The target was a bacterial peptidase M23 domain-containing protein.

Target sequence: MSEQKPETLEFPPLEKSINHYEMPFPRDTQVTNIEKDGPAHIGPFRGAIDYIMALGTSVVAPLDGVISDVYDRHEKYGPTDEFVNDANYITIAHANGEFSQVVHLAKDSSKVKKGDKVKAGQKIAITGNSGWMTEPHLHFFVFTLDNIREGFIGLEPQFKQETPRTNILTKLHLKKL

Starting minibinder: MTREERLAQGFRELYRKMKEYYKERGKPIPPPSSLIFYVFEAVENPSEETYDKAFERYLEMEE

Predicted structure:
């Protein structure tokens, strides 16, 4: 159809989610940094958020939904992309055609299975060493499916709660060039 | 192609393979969100061969 697509490298502006999510971890969780601009947060993965936190941290459903996918049996991890498919994860289908995904879960830690209904705040797993990781963190990604391009489109999550208590680090991170 | 474009293309190719695989076997097609991480298998060298290998890895993990 159009020959203009190969000429542009930029994706459209990141759209905000329709749903308003809770944080995918308990309110008292210590988050030491938030990273939004990592090398894996590009293109269709824009909007993904890495929350730097201790291993074994509780992971909760950020909104009511239905578990669409679970894999928690991987046990390998490492700092290079050879480990990218060793990540444990849970994906949840939500209202308005949105999905959320939590990544880098501990082996065998899922408390849910595909098809389960979950409520916001329900514990579903814990963080652990799985997949492509340079430090302990929770990868959180909200997306929708793009029926026209047969792909997924990351969204900027809107939250019911304010950002975790890392305001100083978050401001420093956002000011980096 | 940029890395971003290769990631998007990889997802479309893996989703096409998933639809064909399950349709051919008369099974419901799983949520395509399960393919998200397998796009990285082919991102550096996108080709039918690397897409096939990425999809084979997905099948080995079984969804």
């Amino acid at each position: 159809m159009s020959e203009q697509k190969p000429e542009t490298l930029e994706f459209p502006p990141l759209e905000k989610s329709i749903n308003h999510y809770e944080m995918p971890f308990p309110r008292d969780t210590q988050v030491t940094n938030i990273e939004k601009d990592g090398p894996a947060h590009i293109g269709p993965f824009r909007g993904a958020i890495d929350y730097i936190m201790a291993l074994g941290t509780s992971v909760v459903a950020p909104l009511d939904g239905v578990i669409s996918d679970v894999y928690d049996r991987h046990e390998k991890y490492g700092p290079t992309d050879e480990f990218v498919n060793d990540a444990n994860y849970i994906t949840i289908a939500h209202a308005n055609g949105e999905f959320s995904q939590v990544v880098h879960l501990a082996k065998d830690s899922s408390k849910v299975k595909k098809g389960d209904k979950v409520k916001a705040g329900q514990k579903i797993a814990i963080t652990g060493n799985s997949g492509w990781m340079t430090e302990p963190h929770l990868h959180f990604f909200v997306f929708t499916l793009d029926n026209i391009r047969e792909g997924f489109i990351g969204l900027e999550p809107q939250f019911k709660q304010e950002t975790p208590r890392t305001n100083i680090l978050t401001k420093l991170h956002l000011k980096k060039l | 192609m940029t890395r971003e474009e290769r990631l998007a293309q990889g997802f479309r190719e893996l989703y096409r393979k998933m639809k064909e695989y399950y349709k051919e076997r008369g099974k419901p097609i799983p949520p395509p969100s399960s393919l998200i991480f397998y796009v990285f298998e082919a991102v550096e060298n996108p080709s039918e061969e690397t897409y096939d290998k990425a999809f084979e890895r997905y099948l080995e993990m079984e969804e």

Every structure and every statement about binding here came from computational prediction, not measurement.

The first step mutated binder Tyr38, which lay against target Asn85 from helix 2, to His. The result was a predicted gain, and His38 entered the parent sequence. It made no lasting contact with the target, so the contacts did not explain the benefit.

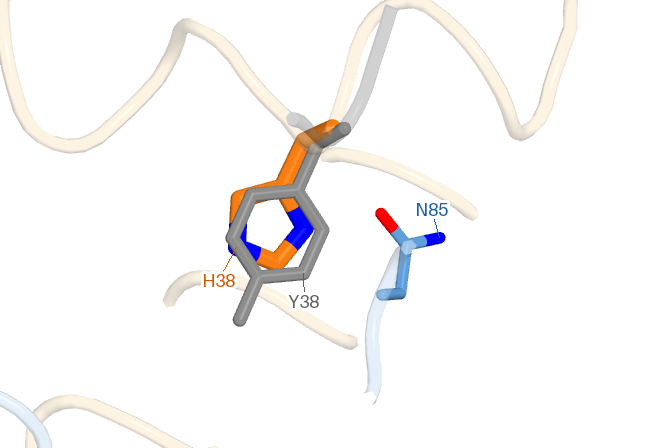
Tyr38 to His near target Asn85, with the old side chain gray, the new one orange and target residues blue. In every panel, a dashed line is a polar contact in that particular model; some don't hold up in repeat predictions, and the text doesn't count them.

Next came two binder mutations, Phe11 to Trp and Pro32 to Ala. Phe11, in helix 1, had rested on target Gly151 and Phe152, and Pro32, in helix 2, on target Leu145. Together they gave a large predicted loss. The binder could no longer be placed reliably on the target. Trp may have been too bulky, or Ala too flexible, but the effects could not be separated.

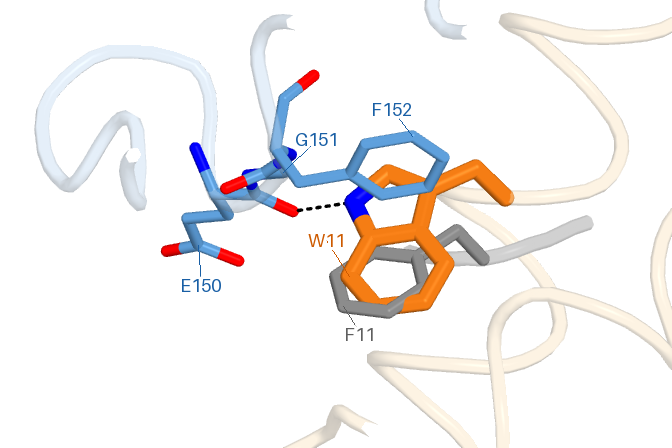
Phe11 to Trp, with target Glu150, Gly151 and Phe152.

Binder Ser34, in helix 2, only grazed target Asp69 and Tyr89. Changing it to Gly was predicted to be helpful, and the mutation was kept. The Gly34 backbone formed a hydrogen bond to Asp69, although binder Glu41 lost one to target Asn85. Removing the side chain probably let the backbone approach the carboxylate.

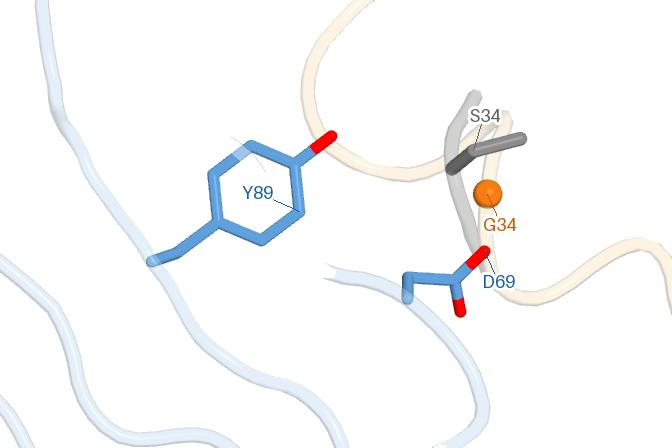
Ser34 to Gly beside target Asp69 and Tyr89.

The following step took binder Phe11, then touching target Glu150, Gly151 and Phe152, to Arg. The predicted loss was large. Arg11 made a salt bridge with Glu150 and reached target Pro44 and Phe45, but the binder shifted, and its Glu4 and Leu7 gave up contacts. A flexible, charged chain was apparently a poor substitute for the ring that seated helix 1.

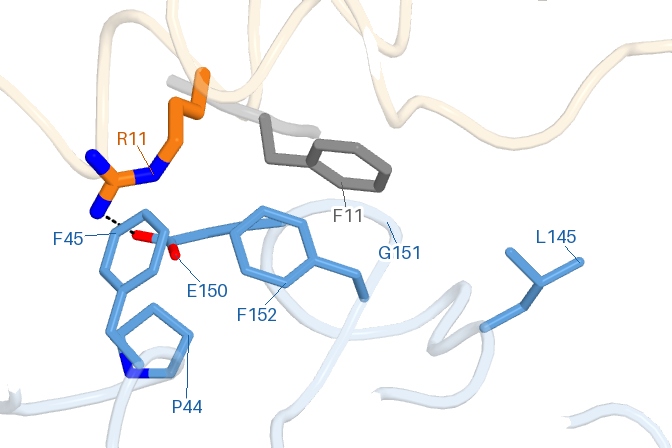
Phe11 to Arg among target Pro44, Phe45, Glu150 and Phe152.

Binder Ala8, in helix 1, touched the target's own Phe11. Its mutation to Lys was predicted to be harmful. Lys8 kept that contact and found no charged partner, so its length seemed to buy nothing.

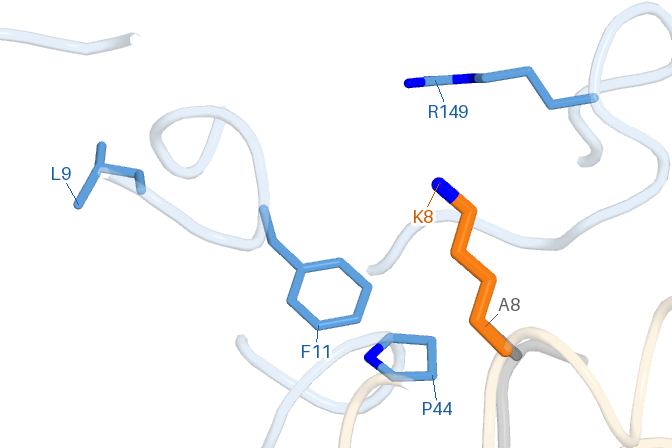
Ala8 to Lys near target Leu9, Phe11 and Arg149.

The same Ala8, against target Phe11, was then changed to Leu. This too brought a predicted loss. The contact persisted, and binder Arg12 even gained a hydrogen bond to the backbone of target Arg149. Since both a charged and a hydrophobic replacement fared worse, small size was probably what suited this position.

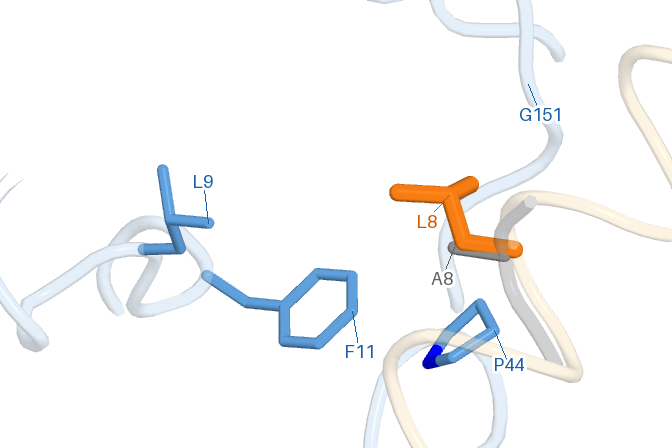
Ala8 to Leu near target Leu9, Phe11 and Pro44.

One step combined binder Arg12 to Ile with Glu62 to Arg. Arg12 had lain along target Glu150, while Glu62, in helix 3, had formed a salt bridge with target Lys114 and sat near the like-charged Asp69. The pair was predicted to be harmful. Ile12 hardly reached the target, Arg62 traded Lys114 for a salt bridge with Asp69, and binder Ser33 left target Phe143. The new bridge perhaps failed to repay these losses, though neither mutation could be blamed alone.

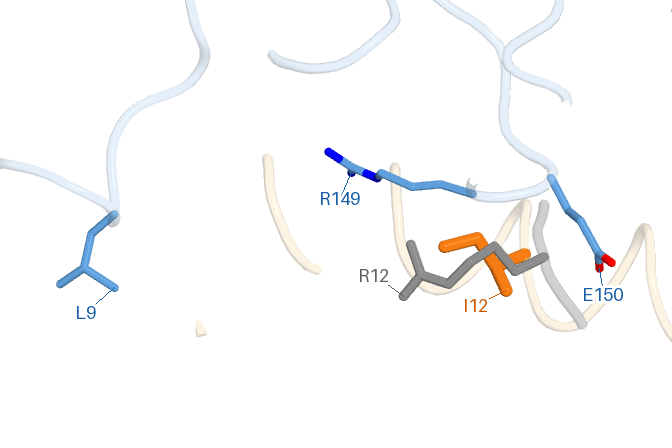
Arg12 to Ile, with target Arg149 and Glu150.

Another pairing took binder Glu5 to Tyr and Ser33 to His. Glu5 had just brushed target Phe11, whereas Ser33 had hydrogen-bonded to target Ser68 and Asp69 and touched Phe99 and Phe143. A predicted loss followed. Tyr5 reached target Glu10 and His33 preserved the serine's partners, so the contacts offered no clear cause. Crowding by the larger His was one possibility.

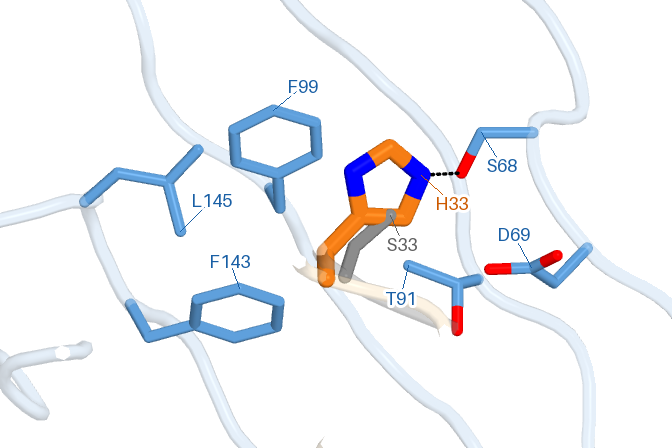
Ser33 to His among target Ser68, Asp69, Phe99 and Phe143.

Binder Glu41, in helix 2, leaned on target Asn85 and was mutated to His. The change was predicted to be harmful. His41 kept the contact and added a hydrogen bond to Asn85, which left the loss unexplained. An extra hydrogen bond evidently did not guarantee improvement.

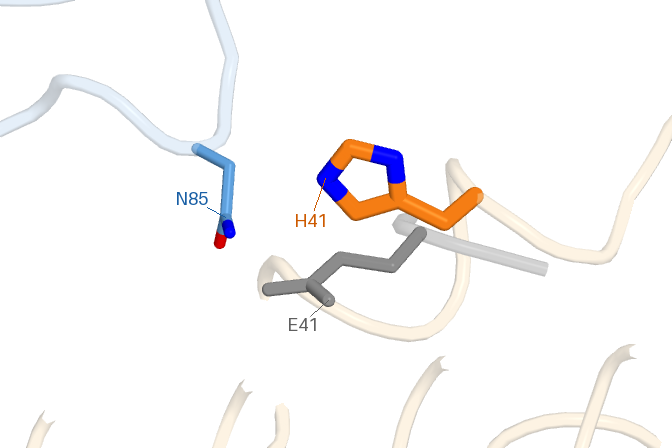
Glu41 to His beside target Asn85.

Binder Pro32, resting on target Leu145, was next changed to Gln. The outcome was a predicted loss. Gln32 still met Leu145, and helix 3 gained contacts, but binder Ser33 lost target Phe99 and binder Glu41 lost target Asn85. Proline's rigid ring may have helped position helix 2.

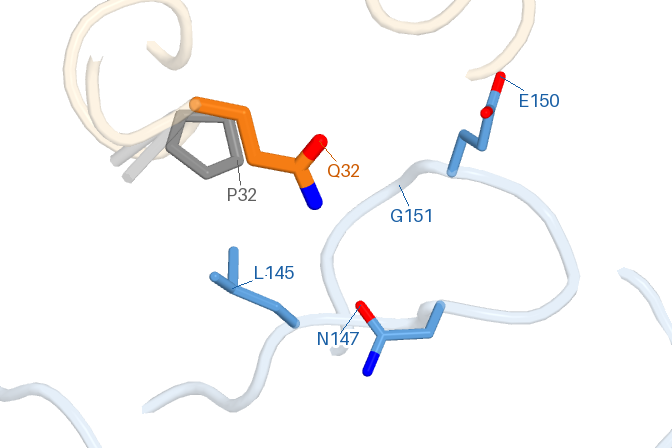
Pro32 to Gln near target Leu145, Asn147 and Glu150.

Returning to binder Glu41 and its contact with target Asn85, the next step tried Leu. This was predicted to be harmless but no better, and the parent sequence kept Glu. Leu41 also touched Asn85, while binder Met61 picked up target His74. The position seemingly did not require a charge.

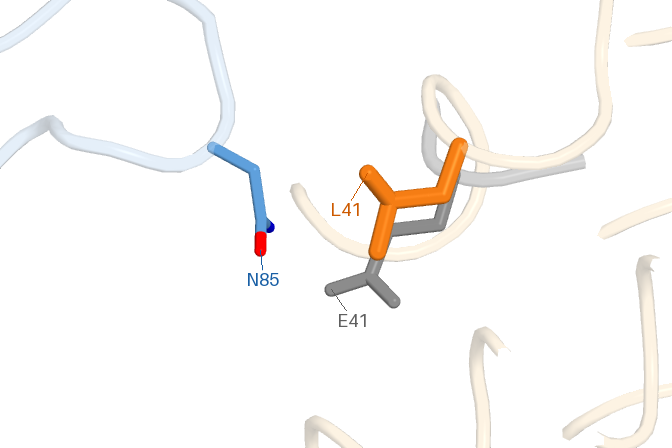
Glu41 to Leu beside target Asn85.

Binder Glu4, in helix 1, contacted target Phe11, Ile42 and Gly43, and hydrogen-bonded to the Gly43 backbone. Shortening it to Asp produced a large predicted loss. Asp4 still touched Ile42 and Gly43 but lost both the hydrogen bond and target Phe11, and binder Leu7 came away from target Pro44. With the charge unchanged, reach was the likely issue.

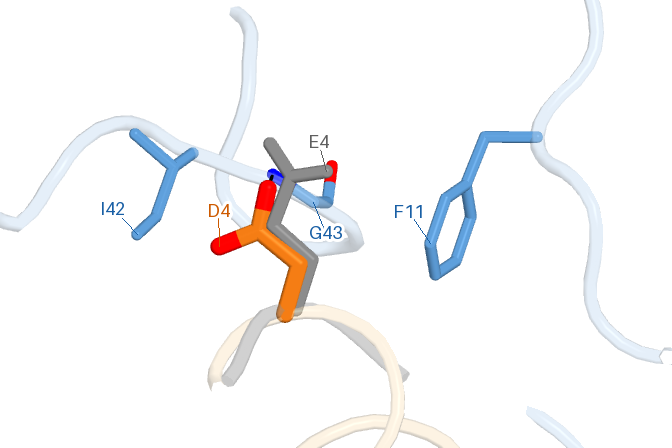
Glu4 to Asp, with target Phe11, Ile42 and Gly43.

Binder Arg12, alongside target Glu150, then had its charge reversed by mutation to Glu. That was predicted to be harmful. Glu12 formed a salt bridge with target Arg149 but no longer lay against Glu150. As with Ile earlier, the Glu150 contact had faded, suggesting that a long, positive side chain suited this acidic neighbor.

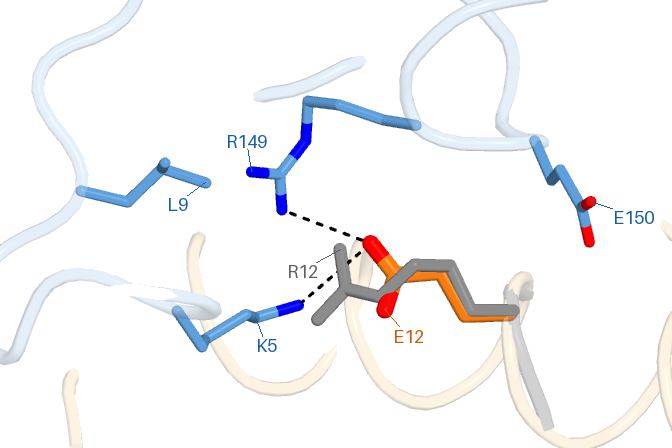
Arg12 to Glu near target Arg149 and Glu150.

In helix 2, binder Phe40 sat against target Phe45 and Val84, and it was mutated to Val. The predicted loss was a large one. Val40 touched both residues, yet binder Val39 lost Phe45, and binder Ala8 and Arg12 lost their contacts too. The full ring probably filled this hydrophobic patch and steadied both helices.

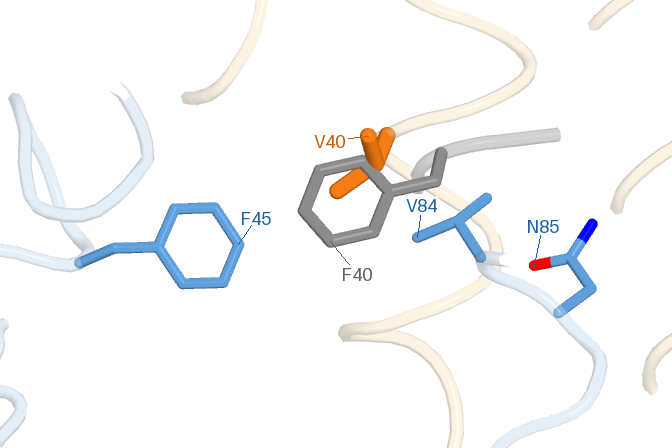
Phe40 to Val against target Phe45 and Val84.

Binder Glu5 to Arg was then combined with Phe37 to Val. Glu5 had scarcely met target Phe11, while Phe37, in helix 2, had contacted target Tyr89, Gln101 and Val103. The combination gave a predicted gain, and both mutations joined the parent sequence. Arg5 formed a salt bridge with target Glu10. Val37 retained only Tyr89, which binder Met61 now also reached, although salt bridging between binder Arg3 and target Asp81 was lost. Better charge pairing, an easier fit for helix 2, or both could have been responsible.

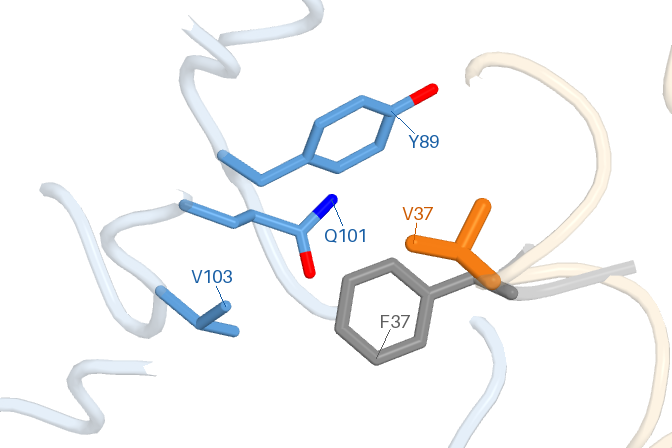
Phe37 to Val, with target Tyr89, Gln101 and Val103.

On this new parent sequence, binder Pro32, still against target Leu145, was changed to Val. A large predicted loss resulted. Val32 held on to Leu145, but binder Ile36 exchanged target Phe141 for Phe45. Since polar Gln and nonpolar Val both kept the Leu145 contact and both fared worse, proline's backbone constraint seemed the important feature.

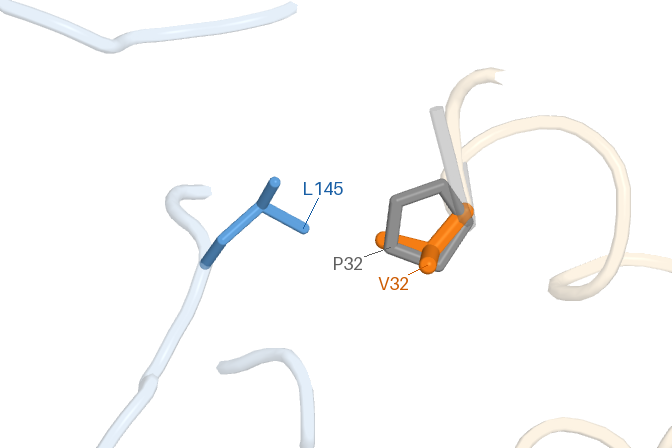
Pro32 to Val beside target Leu145.

Binder Glu4, touching target Phe11, Ile42 and Gly43, was mutated to Asn. This was predicted to be harmful. Asn4 gained target Glu7 and Pro44 but lost target Phe11, while binder Arg3 and Leu7 slipped off target Ile42. Asn, like Asp, was probably too short to hold helix 1 in place.

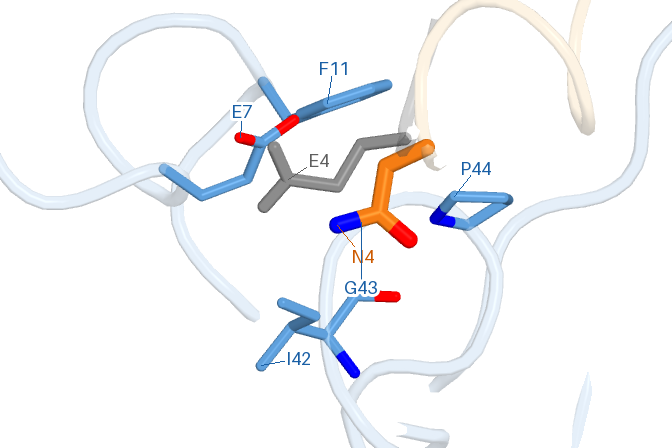
Glu4 to Asn among target Glu7, Phe11, Ile42, Gly43 and Pro44.

The best design overall carried Glu5 to Arg, Ser34 to Gly, Phe37 to Val and Tyr38 to His. It showed a large predicted gain over the start, with a confidently modelled interface.

Final sequence: MTRERRLAQGFRELYRKMKEYYKERGKPIPPPSGLIVHVFEAVENPSEETYDKAFERYLEMEE

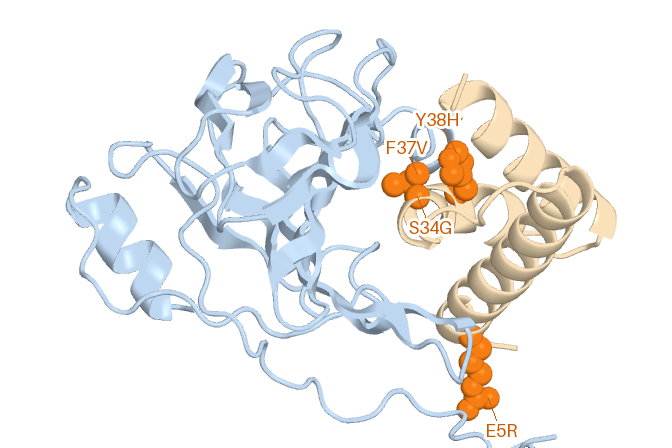
The final complex, with the target pale blue, the binder pale orange and the mutated side chains as orange spheres.

Taken together, the predictions favored a binder with a hydrophobic center to its interface: Phe11 against target Gly151 and Phe152, and Phe40 against target Phe45 and Val84. Binder Leu7, Ile36 and Val39 completed that surface, though they were never varied. Helix 1 did best with the reach of Glu4 toward target Phe11 and Gly43, a small Ala8, and Arg12 beside target Glu150. Helix 2 did best with a rigid Pro32 at target Leu145, Gly34 offering its backbone to target Asp69, and His rather than Tyr at 38. Arg5 opposite target Glu10 and Val37 against target Tyr89 were favored as a pair, and binder position 41 tolerated Glu or Leu but not His.

The predictions argued against shortening binder Glu4, enlarging Ala8, shrinking Phe40 or replacing Phe11 or Pro32. They also disfavored giving up an established fit for a new salt bridge or hydrogen bond.